# Nanobody variants against a Vibrio cyclophilin-like protein

The target was a cyclophilin TM1367-like domain-containing protein from an unclassified Vibrio.

Target: MEVIEVKVGTITLDIQLNESDTASELLSELPIRSRVRRWGDEIYFPTQIDMDVSADAQEIVEVGDVAFWPPDQALCLFFGPTPCSNDGKPQAASAVNVVGKLLGDVTSLARVTDNSQVEVRLKT

Starting nanobody, numbered sequentially along its chain: QVQLVESGGGLVQAGGSLRLSCAASGFTIIDAQMHWYRQAPGKEREWVAAIKVARDRIHYADSVKGRFTISRDNAKNTVYLQMNSLKPEDTAVYYCNVLLFRDDGGPDKYWGQGTQVTVSS

Here is the predicted structure of the unmutated complex.
């Protein structure tokens, strides 16, 4: 039940992690510094997290979900529909491991542009 | 210097097959996360398949699952995409991509120039 911090450009949001194995691996890899890509109402960035798809991985997730996408070792922040979405809910390109939820105003992420710097770190 | 060179594209009738190759230099594929992407005219680039060679960890997009097979030949430092039961919807430029991490811990992605696949109905 850890809370960590993500900074993307000028935007700072907290992430409430769940108790999944992937969330534990994410914690062990902090701090993470990367650059985001935009994909509809999702931003994502590659990491060194070395996990495969979990048994409970999902393709359709919820607004505010933070998830790990094994094919690109990416952390994904979902704040709305993606190009794969059919019903207005966020949908990944393939099943993702949900690791937590964004706290605060996720709609602020709509201002994020491609290649913005991102940092994920423990809160002090 | 990292380079990726795709080959094997061409024109094929629906139901046919093609095998794409991605020859890598400047790194060993054994240590890499390798991908195939494709981009049809006027559309965003779409992920197709991935392999993490050291883990034998393979993933496919739903649209190609059961028809496409990603594989490798470590001795030739090459990744392949066997494409069977091709459909007109598979028409695209196919790109090979690698995710590498530099000594400073930052991730870098490198792209090939792509190879054209055209599937006629």
């Amino acid at each position: 039940m850890e809370v960590i911090e993500v900074k993307v450009g000028t935007i700072t949001l907290d992430i409430q992690l769940n108790e999944s194995d992937t969330a534990s691996e994410l914690l062990s890899e902090l701090p993470i510094r990367s650059r985001v890509r935009r994909w509809g109402d999702e931003i994502y960035f590659p990491t060194q997290i070395d996990m495969d798809v979990s048994a409970d991985a999902q393709e359709i997730v919820e607004v505010g979900d933070v998830a790990f996408w094994p094919p690109d070792q990416a952390l994904c922040l979902f704040f709305g529909p993606t190009p794969c979405s059919n019903d207005g809910k966020p949908q990944a390109a393939s099943a993702v491991n949900v690791v937590g939820k964004l706290l605060g105003d996720v709609t602020s992420l709509a201002r994020v542009t491609d290649n913005s710097q991102v940092e994920v770190r423990l809160k002090t | 210097q990292v380079q990726l060179v795709e080959s094997g594209g061409g024109l094929v009738q629906a139901g046919g097959s093609l095998r794409l190759s991605c020859a890598a230099s400047g790194f060993t594929i054994i240590d890499a996360q390798m991908h195939w992407y494709r981009q049809a005219p006027g559309k965003e680039r779409e992920w197709v398949a991935a392999i993490k060679v050291a883990r034998d960890r393979i993933h496919y997009a739903d649209s190609v699952k059961g028809r496409f097979t990603i594989s490798r030949d470590n001795a030739k430092n090459t990744v392949y995409l066997q494409m069977n039961s091709l459909k007109p919807e598979d028409t695209a430029v196919y790109y090979c991509n690698v995710l590498l991490f530099r000594d400073d811990g930052g991730p870098d992605k490198y792209w090939g120039q792509g190879t054209q696949v055209t599937v006629s109905s």

All structures and outcomes here were computed predictions, none verified by measurement.

## K52->F and L99->R

Binder K52 formed a salt bridge with target D50 and a hydrogen bond with target Q73, while binder L99 rested on target P46. Following these changes, the nanobody was predicted to bind less tightly, so the starting sequence remained the working design.

F52 only packed against target Q73, and R99 grazed target P46 and D72. Losing a charge pair and a nonpolar contact probably both mattered.

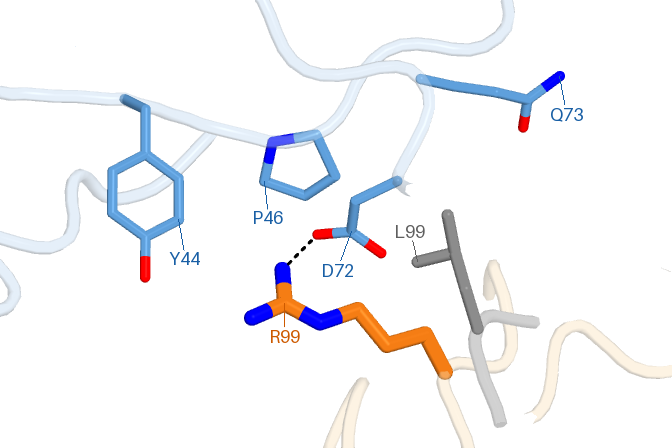
L99->R near target Y44, P46, D72 and Q73, with the old side chain gray, the new orange and target residues blue. Here and below, any dashes link polar atoms that lie close in one sampled model; the text goes by what most predictions agree on, which may be fewer bonds.

## R57->Y and P107->G

Binder R57 formed salt bridges with target D50 and D52, and P107 lay against target S34 and P46. The predicted consequence for complex formation was a loss, and both changes were dropped.

Y57 still touched target D52 but offered it no positive charge. G107 scarcely reached target P46 and may have made CDR3 more flexible.

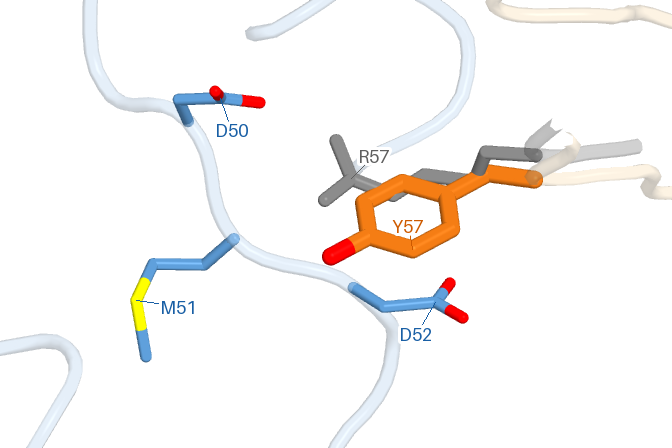
R57->Y beside target D50, M51 and D52.

## A50->G and K52->R

Binder A50 sat against target P71, while K52 held target D50 and Q73. This variant was expected to bind less tightly than the working design and was discarded.

R52 reproduced lysine's interactions, whereas G50 lost steady contact. The missing methyl group was a plausible cause, although arginine's bulk could not be excluded.

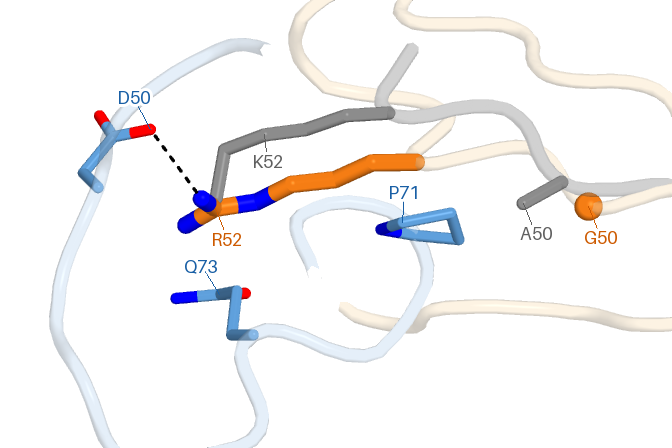
A50->G and K52->R with target D50, P71 and Q73.

## Q33->V and P107->I

Binder Q33 hydrogen-bonded to the backbone of target P71, and P107 touched target S34 and P46. Grafting these changes onto the working design improved its predicted grip, and both were kept.

V33 only brushed target P71 and Q73, but I107 lay along target P46, T47 and Q48. Binder F101 traded target T47 for Q73. Broader packing may have outweighed the lost hydrogen bond.

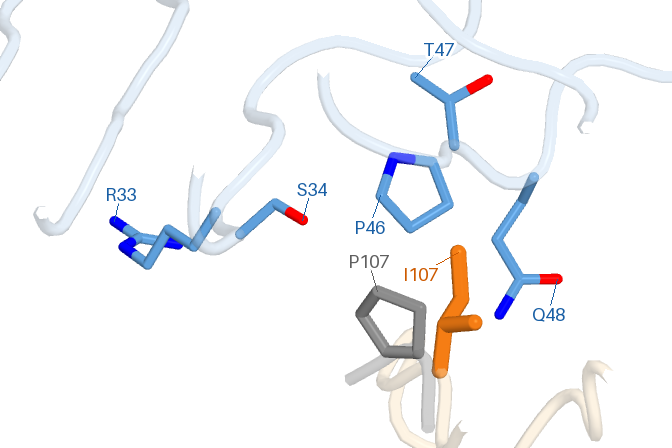
P107->I among target R33, S34, P46, T47 and Q48.

## I107->F and K109->M

Binder I107 covered target P46 through Q48, and K109 formed a salt bridge with target D72. After these changes, modelled binding weakened, and neither was retained.

F107 met target S34 and P46 instead, and neutral M109 found no lasting partner. Binder R102 and G105 lost backbone hydrogen bonds to target Q48, suggesting a displaced CDR3.

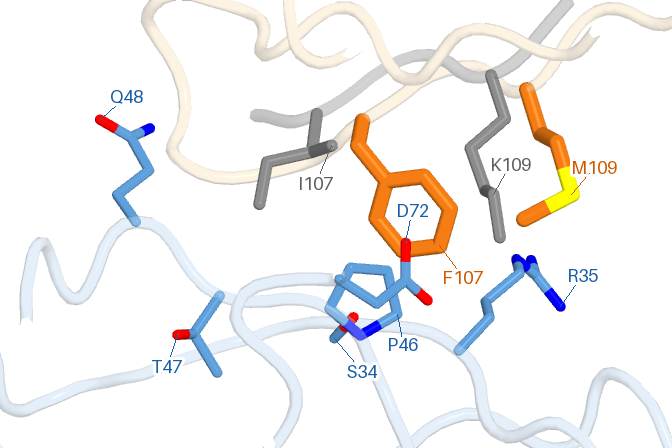
I107->F and K109->M with target S34, R35, P46, T47, Q48 and D72.

## V33->Y and K52->Y

Binder V33 skimmed target P71 and Q73, and K52 engaged target D50 and Q73. The computed result was a large loss of binding, and the variant was dropped.

No reliable pose emerged to explain it. Two added rings might have crowded the space around target Q73.

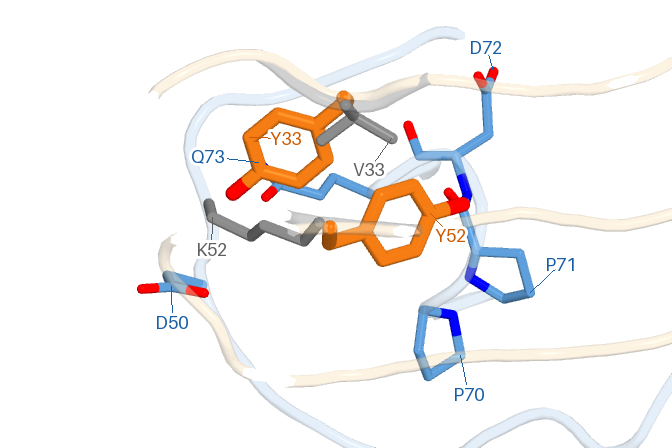
V33->Y and K52->Y laid onto the earlier design's pose, with target D50, P70, P71, D72 and Q73.

## V33->G and R57->M

Binder V33 lightly touched target P71 and Q73, while R57 paired with target D50 and D52. This variant was expected to bind far less tightly and was set aside.

Its placement was too uncertain to assign contacts. Methionine could not form arginine's salt bridges, which possibly contributed.

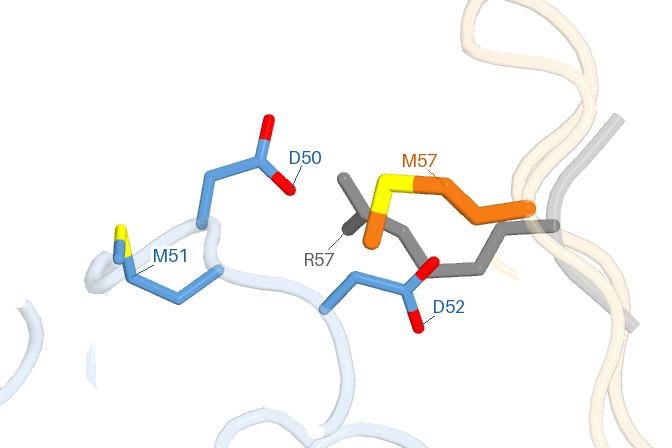
R57->M near target D50, M51 and D52.

## L99->F and I107->V

Binder L99 and I107 shared target P46, with I107 also reaching target T47 and Q48. Introducing both changes greatly loosened the predicted grip, leaving the working design unchanged.

The complex could not be modelled confidently. Both side chains stayed hydrophobic, hinting that size and shape mattered here.

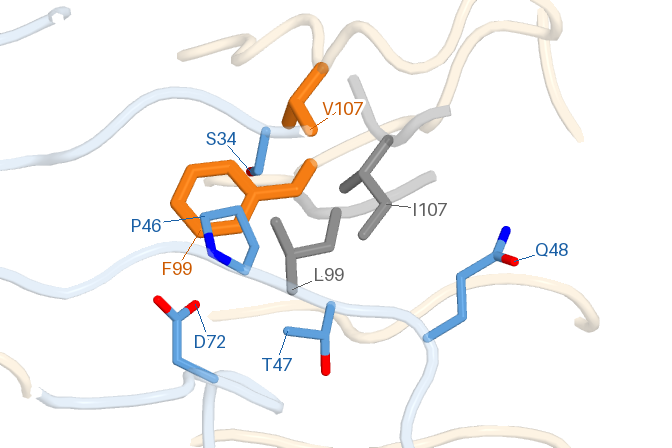
L99->F and I107->V with target S34, P46, T47, Q48 and D72.

## A54->S and K109->R

Binder A54 had no persistent target contact, and K109 paired with target D72. Following these changes, the nanobody was predicted to bind more tightly and became the working design.

S54 stayed unengaged. R109 kept the salt bridge, though near positively charged target R37, and binder G106 lost a backbone hydrogen bond to target Q48. Arginine's broader charged group may have suited the aspartate, but the contacts did not clearly explain the gain.

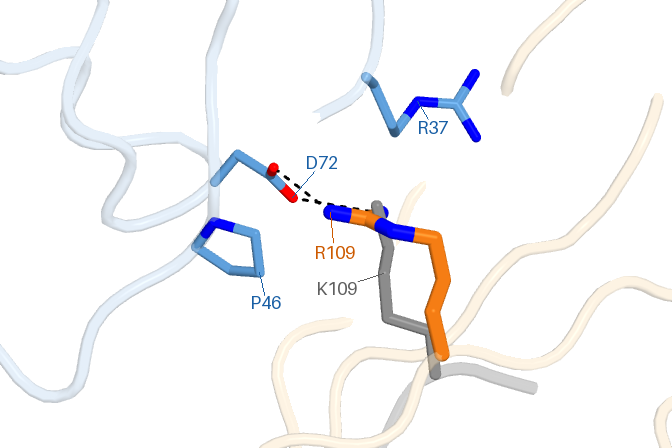
K109->R beside target R37, P46 and D72.

## K52->Y and G105->T

Binder K52 engaged target D50 and Q73, and the G105 backbone hydrogen-bonded to target Q48. The predicted effect on complex formation was a large loss, and neither change was kept.

Y52 merely leaned on target Q73, T105 disengaged, and binder H59 lost its hydrogen bond to target D52. Shedding polar interactions in both loops was the likely cause.

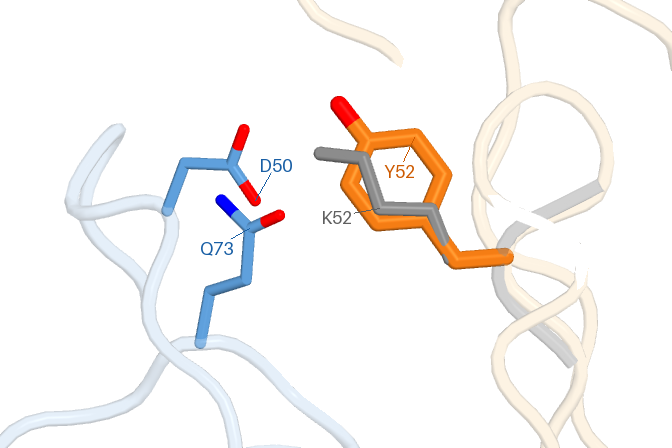
K52->Y with target D50 and Q73.

## A50->Y and R109->W

Binder A50 touched target P71, while R109 paired with target D72 near target R37. This variant was expected to bind much more weakly and was discarded.

Y50 still met target P71, and W109 packed against target R37, Y44 and P46. However, the salt bridge disappeared, and binder H59 left target P70 and P71, perhaps crowded by tyrosine. Aromatic packing apparently did not compensate.

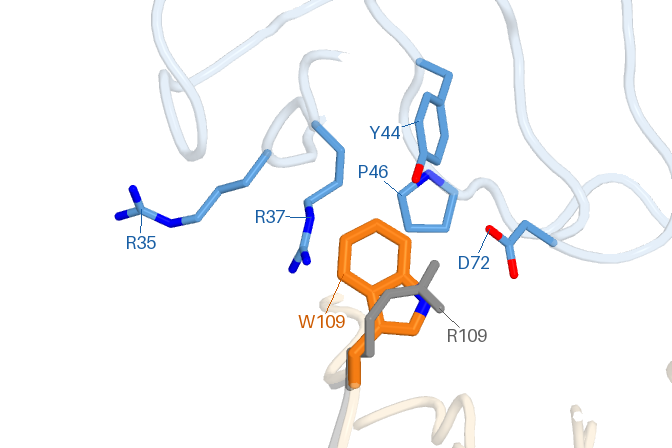
R109->W among target R35, R37, Y44, P46 and D72.

## M34->V and G106->D

Binder M34 made no lasting target contact, and G106 grazed target Q48. Adding these changes to the working design strengthened its predicted grip, and both were carried forward.

Neither new residue steadily touched the target. Binder E44 and I107 gained packing on target P83 and Q48, respectively. Binder H35 lost its hydrogen bond to target P71, and F101 and R102 lost contacts with target Q48. These mixed shifts left the gain unexplained.

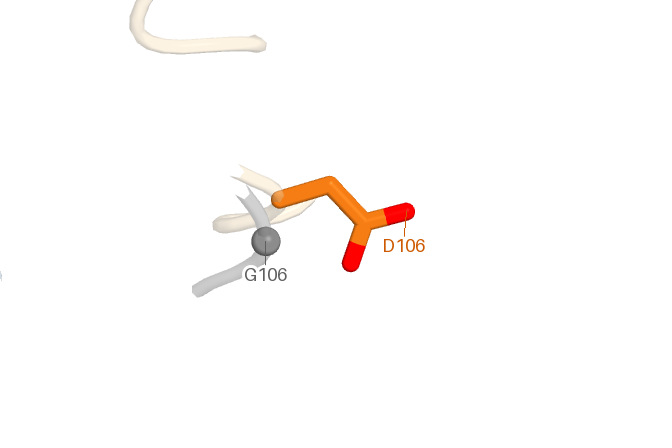
G106->D, with no target residue close enough to draw.

## H35->N and R109->H

Binder H35 packed against target P71 and D72 and hydrogen-bonded to the latter, which also paired with R109. With these changes, predicted binding weakened, and the working design stood.

N35 and H109 both hydrogen-bonded to target D72, and H109 packed against it and target P46. This probably failed to replace the salt bridge and H35's packing.

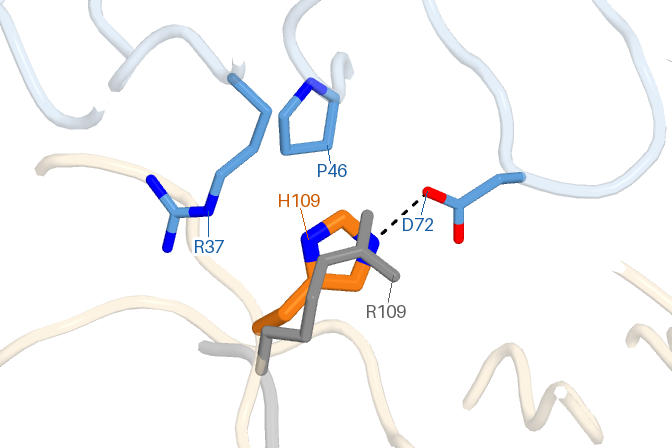
R109->H near target R37, P46 and D72.

## K52->Y and R109->K

Binder K52 by then held only its hydrogen bond to target Q73, and R109 paired with target D72. The modelled consequence was a large loss of binding, and both changes were dropped.

No dependable pose was obtained. Lysine at 109 had served in earlier working designs, making Y52 the likelier culprit, though it was never tested alone.

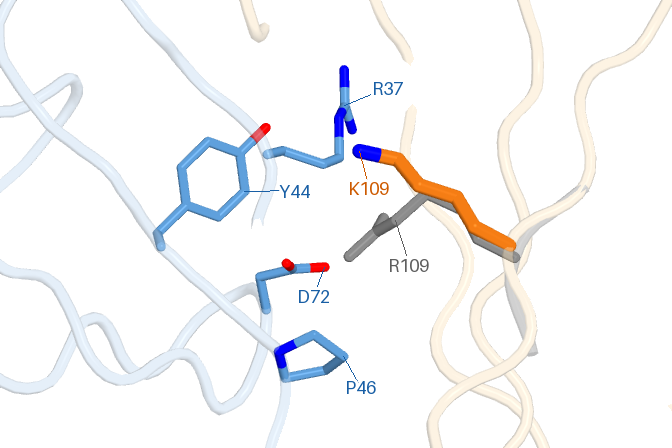
R109->K laid onto the earlier design's pose, with target R37, Y44, P46 and D72.

## L99->H and G105->E

Binder L99 rested on target P46 and D72, and the G105 backbone bonded to target Q48. This variant was expected to bind far less tightly and was not kept.

H99 retained both contacts and added a hydrogen bond to target D72, but E105 and I107 lost target Q48. As with threonine, replacing flexible G105 may have disturbed the loop's shape.

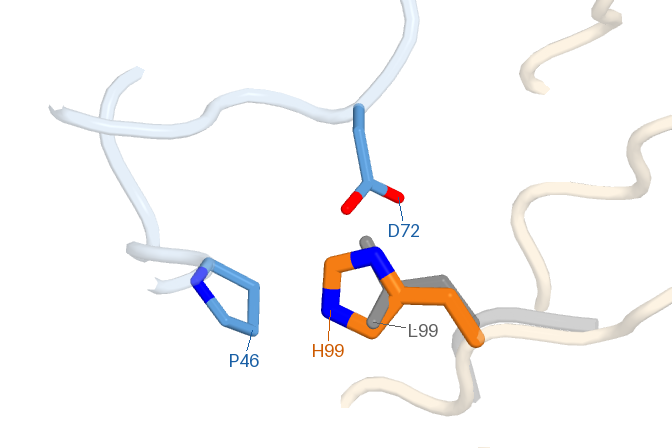
L99->H beside target P46 and D72.

## Q33->V, M34->V, A54->S, G106->D, P107->I and K109->R

The best design combined these changes and was predicted to bind far better than the starting nanobody, with a confidently modelled interface.

Final sequence: QVQLVESGGGLVQAGGSLRLSCAASGFTIIDAVVHWYRQAPGKEREWVAAIKVSRDRIHYADSVKGRFTISRDNAKNTVYLQMNSLKPEDTAVYYCNVLLFRDDGDIDRYWGQGTQVTVSS

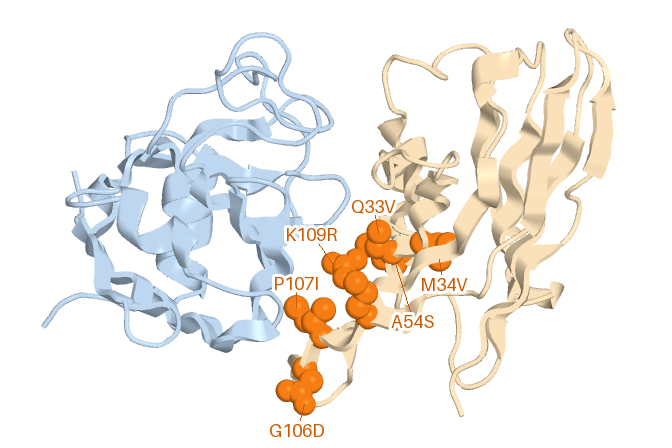
The final complex, with the target pale blue, the binder pale orange and side chains differing from the start as orange spheres.

## What the target favored

The predictions favored positive binder residues facing the target's aspartates: R55 and R57 at target D50, R57 also at target D52, and R109 at target D72. Binder H35, H59 and K52 added hydrogen bonds to target D72, D52 and Q73, respectively.

Around target P71, they favored small A50 alongside the rings of binder H35, W47 and H59. Target P46 through Q48 suited aliphatic L99 and I107, with glycine at 105 supplying a backbone hydrogen bond.

The predictions argued against aromatics at binder position 52, removing the charge at 57 or 109, and replacing A50, L99 or G105. Because changes always came in pairs, each single-position preference remained an inference.